Reading a Nanobody Interface, Edit by Edit

A histidine sits on a helix of our target, offering a ring that can both stack against side chains and form hydrogen bonds. The target is a regulator of ribonuclease activity B domain-containing protein from Xanthomonadaceae, and the binder is a nanobody of 116 residues. Every structure here is computed, and every effect on binding comes from a calculation rather than an experiment.

Target sequence: MNISSGLLALGFLFATTPGHAASVAERQDASVIEHLKDAGSDLSKPHNIDFFFYFPDQASANAAAIDLRTLGYRIVGIAPTSDESAWHLKALRSMVPELAAMNQSTRELNALAARHGGEYDGWGTSVVD

Starting nanobody: QVQLVESGGGLVQPRGSLRLSCAASGFDLSYYRMSWYRQAPGKEREMVSTITSSGRITNYSDSVKGRFTISRDNAKNTVYLHMNSLKPEDTAVYYCNAGNFGDSPWGQGTQVTVSS

Here is the predicted structure of the unmutated complex.
């Protein structure tokens, strides 16, 4: 169900599916893509994209790393924050930064991070000309 | 269009304090992990502190840990660096940056000078 399109009920009049306004996560992806384009990147080409995560402890980060590798991500690094209150994980995957693909990745990675008690904090990449 | 403007620097005595501000325009700061960097003359730019887009997790370089505090006010589209117990080696131009894209714009920076 999407939407918008895609919609909803009514009920009482016509049922349609929504069309819904872009989620915060979808708008975040669109914002990064727009800024990447403005910086001169060729959005038709694969980019080496970094994905940023934080987990409450090393064990959680290591468990998430296993799941990420299964999904085709390479783990660039896992390290504690300076006060060791959290563990940063950086993953990498080569992909074309197309909005629908990035939105799908964002949904998957938010769910993955949440399963391990952590937080997915978005993605970034260098310009590809 | 996208712009980051740092302010709040100045001349301060050792053990003094400053609050730096980073105002973003042309984009919504709440979407981005934000960082402070600094660059002293003749040195490479180095990371000072980071804060997640949610504001829940912060990180600091060893040289500033315990003395500096990063925070954000997404409603004001602004990130802060509260700097306490300043030392001469903190003298540098300070920059903020959005960490989610590789060619994020840099502002002009704000000079912090700590003298005896």
């Amino acid at each position: 169900m999407n939407i918008s399109s895609g919609l909803l009920a009514l009920g009482f009049l016509f049922a349609t599916t929504p069309g819904h306004a872009a989620s915060v996560a979808e708008r975040q992806d669109a914002s990064v893509i727009e800024h990447l384009k403005d910086a001169g990147s060729d959005l038709s080409k694969p980019h080496n994209i970094d994905f940023f995560f934080y987990f409450p402890d090393q064990a959680s980060a290591n468990a998430a790393a296993i799941d990420l590798r299964t999904l085709g991500y390479r783990i660039v690094g896992i390290a504690p924050t300076s006060d060791e209150s959290a563990w940063h994980l950086k993953a990498l995957r080569s992909m074309v930064p197309e909005l629908a693909a990035m939105n799908q990745s964002t949904r998957e990675l938010n769910a993955l991070a949440a399963r391990h008690g952590g937080e997915y904090d978005g993605w970034g990449t260098s310009v590809v000309d | 269009q996208v712009q980051l403007v740092e302010s709040g620097g100045g001349l301060v005595q050792p053990r003094g304090s400053l609050r730096l501000s980073c105002a973003a325009s042309g984009f919504d700061l709440s979407y981005y992990r934000m960082s402070w960097y600094r660059q002293a003359p003749g040195k490479e730019r180095e990371m000072v502190s980071t804060i997640t887009s949610s504001g829940r997790i912060t990180n600091y370089s060893d040289s500033v840990k315990g003395r500096f505090t990063i925070s954000r006010d997404n409603a004001k589209n602004t990130v802060y660096l509260h700097m306490n117990s300043l030392k001469p080696e903190d003298t540098a131009v300070y920059y903020c940056n959005a960490g989610n894209f590789g060619d994020s714009p840099w502002g002009q920076g704000t000079q912090v000078t700590v003298s005896s």

Numbering runs sequentially along each chain and follows no antibody scheme. The histidine is target H35, and the starting binder surrounds it with V2, F27, Y32 and F101. The binder's CDR2 loop lies against strands carrying target Y54, E119 and D121, while CDR3 reaches toward target T125. Each mutant is compared with the parent sequence, meaning the best design so far.

What happens with T58→S in CDR2 and G102→L in CDR3?

Prediction: Binding stays about the same. Binder T58 only grazes target T81, and serine makes no steady contact. Leucine packs against target T125, while the backbone hydrogen bond to that residue passes from binder G102 to N100. The exchange may simply be an even one, and the parent sequence stays.

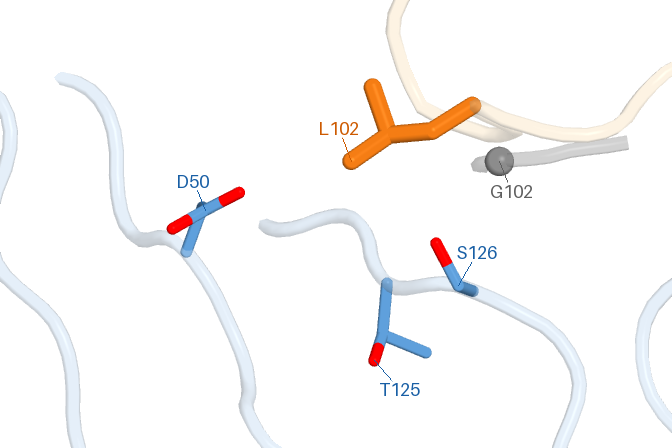
G102→L near target D50, T125 and S126, with the old side chain gray, the new one orange and target residues blue. Each close-up shows one of several predicted models, with close polar atoms joined by dashes; the text goes by what most predictions agree on, which may be fewer bonds.

How does S54→N in CDR2 fare?

Prediction: This edit should strengthen binding. Serine and asparagine both hydrogen-bond to target E119, but the longer amide may meet the carboxylate at a better angle. Binder I57 also gains packing on E119, although binder V2 leaves target H35. The mutant becomes the parent sequence.

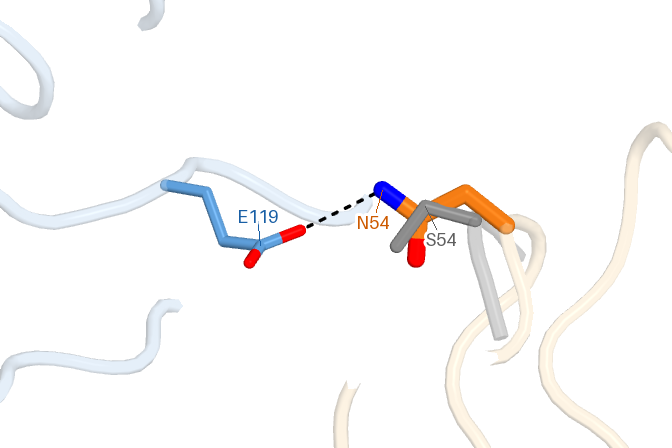
S54→N beside target E119.

What about F101→S in CDR3?

Prediction: Binding weakens greatly. The phenylalanine packs against target H35, and with serine the model finds no reliable placement for the binder. A small polar side chain probably leaves this helical surface uncovered. We keep F101.

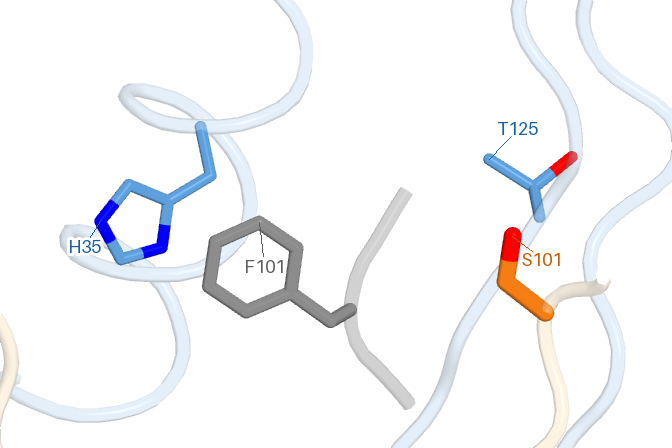
F101→S laid onto the earlier design's pose, with target H35 and T125.

Where does R33→W in CDR1 take us?

Prediction: It weakens binding sharply. Arginine lies against target F52, whereas the tryptophan mutant has no dependable pose to inspect. A rigid double ring may not fit where a flexible, charged chain does. R33 stays.

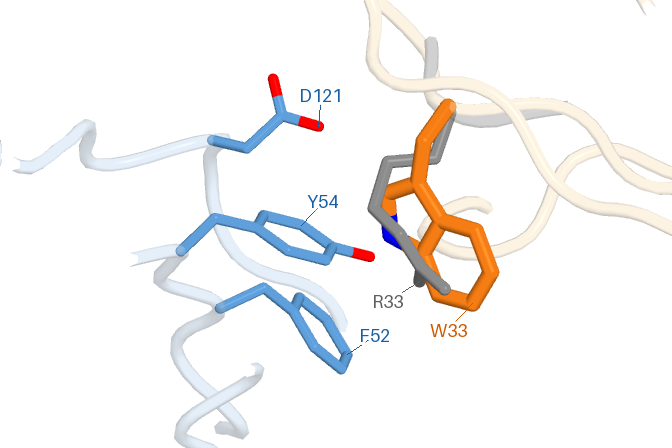
R33→W with target F52, Y54 and D121.

Suppose CDR2 takes both T52→W and I57→Y?

Prediction: The pair weakens binding by a wide margin. Tryptophan keeps threonine's contacts with target Y54 and D121 and adds target F53. Tyrosine keeps isoleucine's packing on target Y54 and A86 but misses E119, and binder N59 slips off target T81. Two larger rings may crowd the strands, though we cannot blame either alone. Neither is kept.

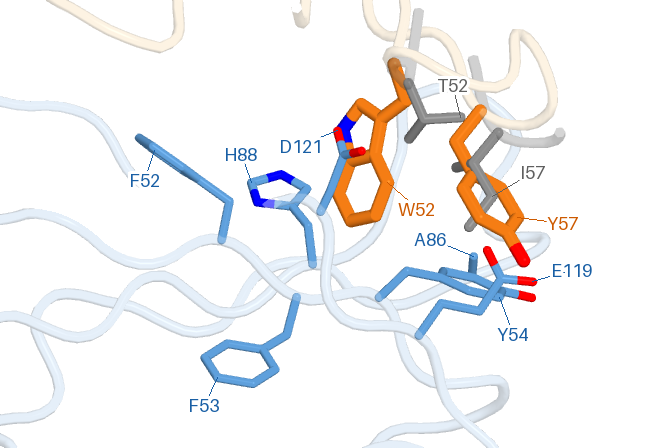
T52→W and I57→Y among target residues including F53, Y54, A86, E119 and D121.

What does F101→L do in CDR3?

Prediction: Leucine strengthens binding. Like phenylalanine, it packs against target H35, and binder V2 returns to that ring too. Given the serine result, this position seems to need a hydrophobic side chain, with a branched one perhaps fitting the helix more comfortably than a flat ring. L101 joins the parent sequence.

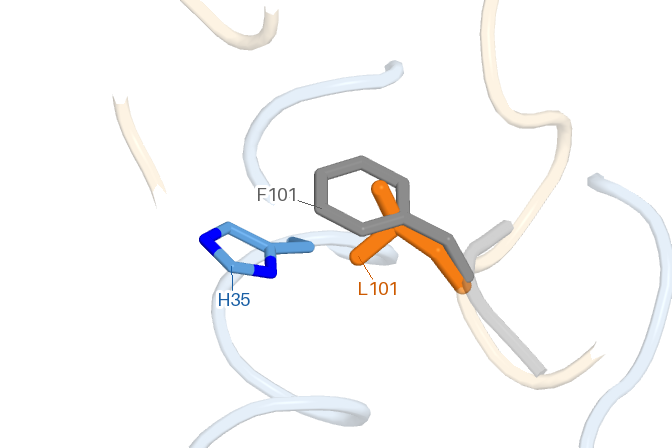
F101→L beside target H35.

How about F27→D in CDR1 together with R56→M in CDR2?

Prediction: Much weaker binding is expected. Aspartate still touches target H35 but offers far less nonpolar surface. Methionine cannot replace arginine's salt bridge to target E119 and finds no lasting contact. Hydrogen bonds from binder Y32 to target S31 and from binder N100 to target D121 also disappear. Either edit could be responsible, and both are dropped.

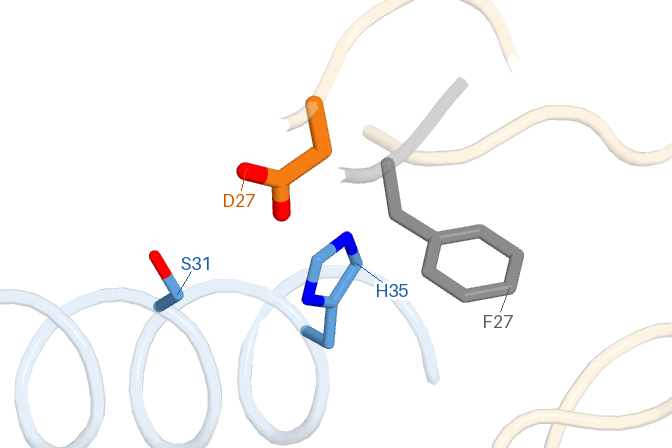
F27→D near target S31 and H35.

And T52→S in CDR2, on its own?

Prediction: Binding is essentially unchanged. Serine still packs on target Y54 but gives up threonine's contact with target D121, and binder N100 loses its packing on target W123. Threonine's extra methyl group apparently contributes little. The parent sequence retains T52.

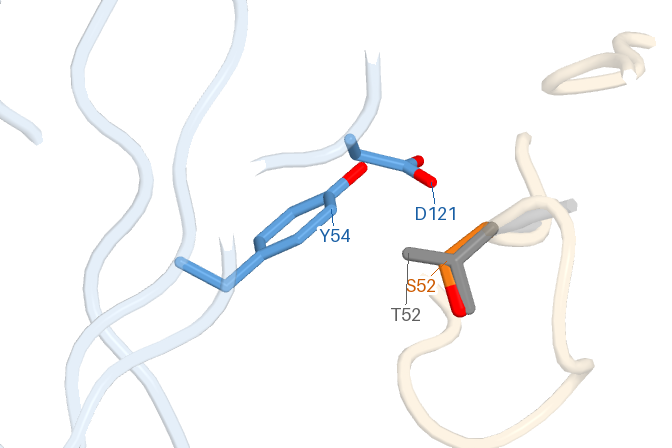
T52→S with target Y54 and D121.

What follows from S53→T and R56→I, both in CDR2?

Prediction: Together they weaken binding severely. Threonine preserves serine's backbone and side-chain hydrogen bonds to target D121, but isoleucine loses the salt bridge to target E119. A new bridge from binder R33 to D121 does not rescue the mutant, which is set aside. Both mutants lacking R56 fare badly, which suggests its charge matters, although neither isolates it.

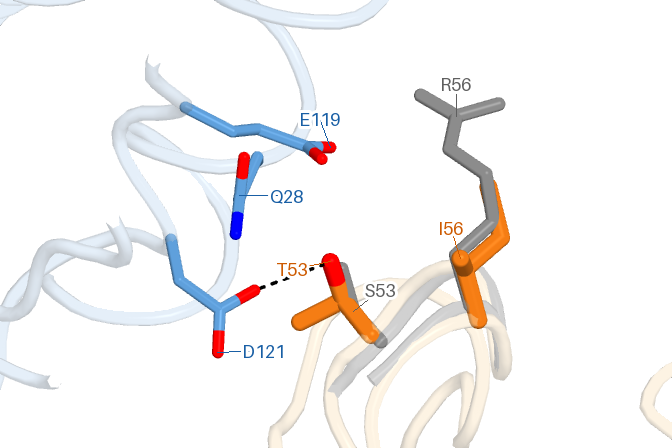
S53→T and R56→I with target Q28, E119 and D121.

What if I57→Y in CDR2 is paired with G102→P in CDR3?

Prediction: Binding strengthens greatly. Tyrosine covers target Y54 and A86 and reaches E119, which isoleucine does not touch in this parent. Proline rests on target T125, where glycine only brushes T125 and L36, and it may stiffen the loop. Binder R33 gains a salt bridge to target D121 and binder Y32 engages target S31 more closely, though binder N100 releases D121 and W123.

Both edits are carried forward and share the credit. Tyrosine's showing here hints that tryptophan, or the pairing of the two rings, was the trouble in the earlier CDR2 mutant.

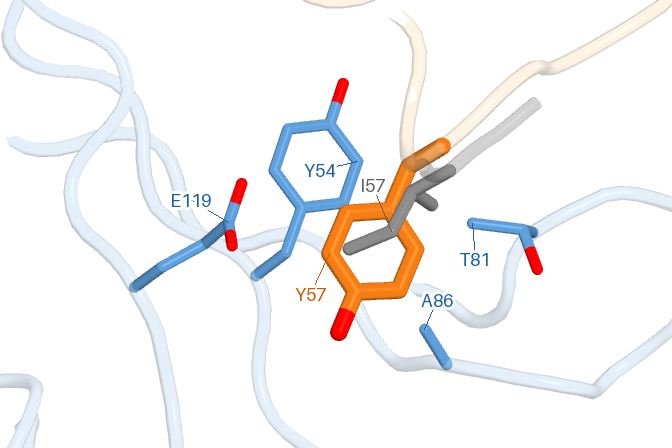
I57→Y with target Y54, T81, A86 and E119.

How do F27→L in CDR1 and S104→Y in CDR3 play out?

Prediction: The combination strengthens binding. Leucine maintains the packing on target H35. Serine has no steady partner, whereas tyrosine reaches target A39, a turn further along the helix. That added coverage is a plausible reason, but the edits are not separated. Both enter the parent sequence.

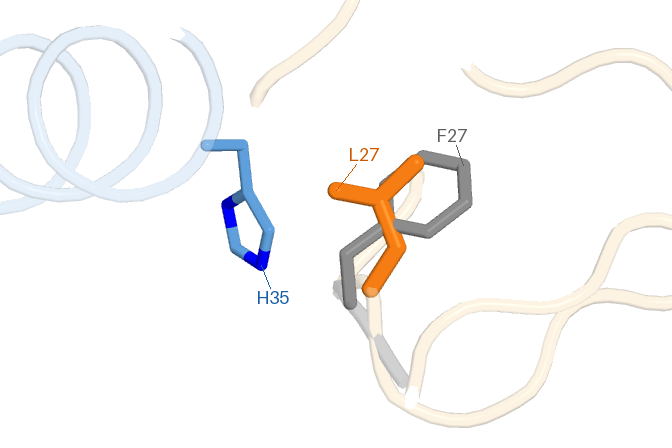
F27→L beside target H35.

What should we expect from Y31→R in CDR1 with Y104→D in CDR3?

Prediction: A large loss of binding strength. Binder Y31 hydrogen-bonds to target R27 and lies across target R27, Q28 and S31, while binder Y104 covers target A39. The mutant cannot be positioned with confidence, so its contacts tell us nothing. Arginine might be repelled by target R27, and aspartate is a poor match for alanine's methyl group. Both tyrosines stay.

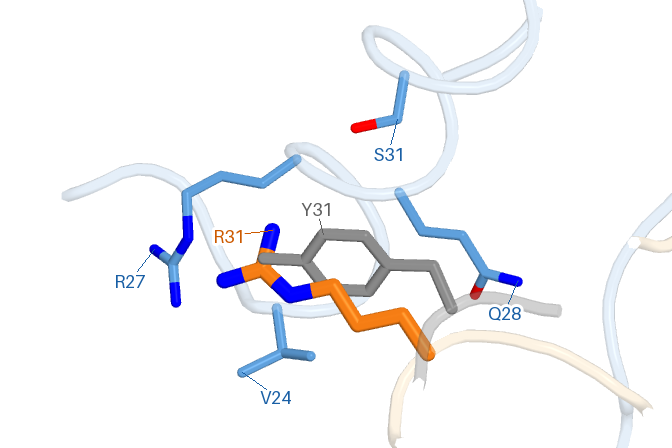
Y31→R with target V24, R27, Q28 and S31.

What comes of G26→N in CDR1?

Prediction: There is no appreciable change in binding. This position hydrogen-bonds to target H35 through its backbone, which asparagine does as well as glycine. The added side chain finds no partner, and G26 remains.

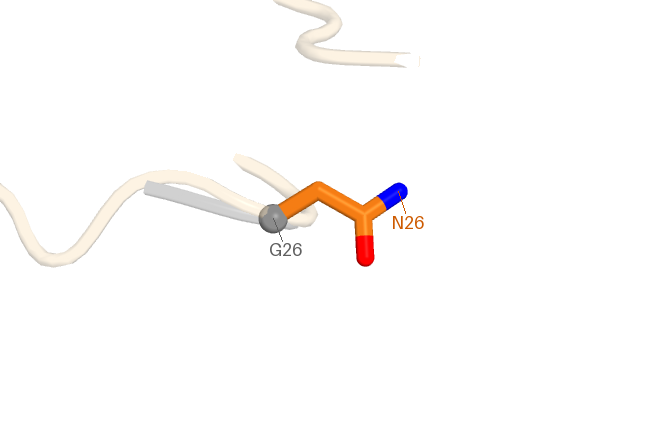
G26→N, with no target residue close enough to be drawn.

How does the interface respond to Y32→S in CDR1?

Prediction: This single edit weakens binding drastically. Tyrosine packs on target S31 and V32 and hydrogen-bonds to both, as well as to target H35. Serine merely skims target Q28. Binder G26 and L27 also lose H35, so the tyrosine probably seats the whole loop on the helix. We keep Y32.

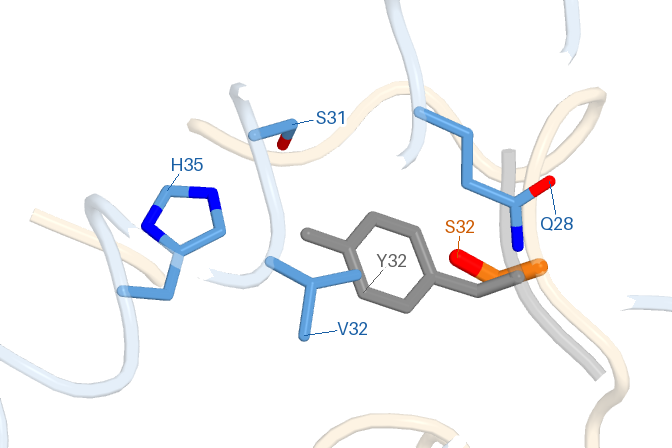
Y32→S with target Q28, S31, V32 and H35.

What is the effect of Y31→K in CDR1 plus L101→F in CDR3?

Prediction: Binding comes out far weaker. Lysine touches target V24 and makes a backbone hydrogen bond to target Q28, but abandons tyrosine's contacts with target R27 and S31. Phenylalanine retains target V32 and H35 yet misses L36, which leucine reaches. Binder Y32 also loosens its hold on S31. The earlier single edit favors leucine at 101, but we cannot divide this loss between the two changes. The parent sequence stands.

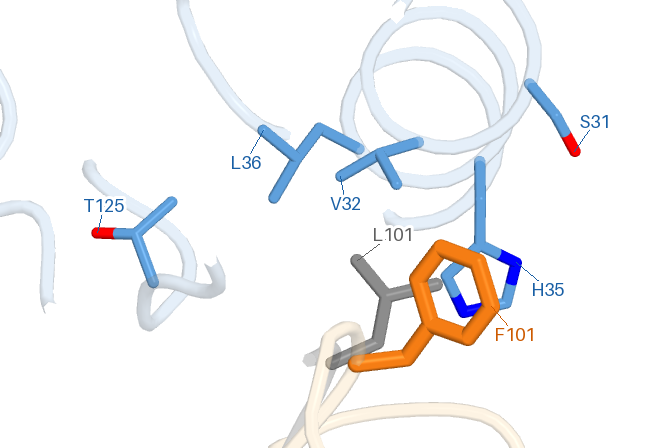
L101→F with target S31, V32, H35, L36 and T125.

The best design overall carries F27→L, S54→N, I57→Y, F101→L, G102→P and S104→Y. It is predicted to bind much more strongly than the start, with a confidently modelled interface.

Final nanobody: QVQLVESGGGLVQPRGSLRLSCAASGLDLSYYRMSWYRQAPGKEREMVSTITSNGRYTNYSDSVKGRFTISRDNAKNTVYLHMNSLKPEDTAVYYCNAGNLPDYPWGQGTQVTVSS

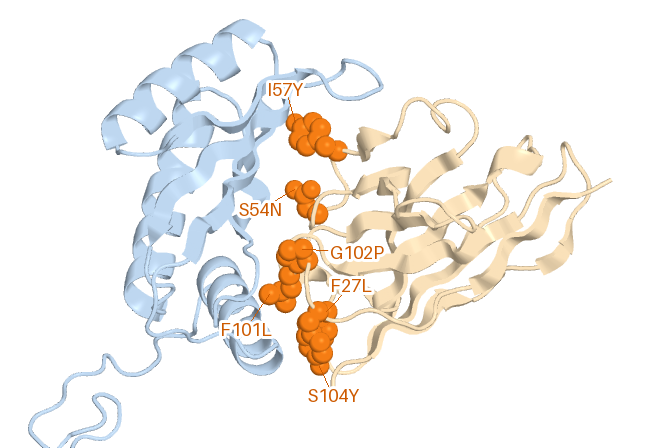
The final complex, with the target pale blue, the binder pale orange and side chains that differ from the start as orange spheres.

So what does this target want? Along its helix, the predictions favor tyrosine at binder position 32, for both packing and hydrogen bonds, and a hydrophobic side chain at 101, with leucine the best of those tried. They also support binder Y31, L27 and Y104, though only through paired edits.

On the strands, the predictions favor polar and positive partners for the target's acids: binder N54 and probably R56 for E119, and binder R33 and a hydroxyl at 53 for D121. Binder Y57 and P102 are favored together, covering target Y54 and T125 respectively. Small threonine or serine both suit binder position 52, and position 26 acts through its backbone.

The predictions argue against serine at binder positions 32 or 101 and tryptophan at 33. With less certainty, they also disfavor tryptophan at 52, losing the positive charge at 56, and putting charged residues at 27, 31 or 104.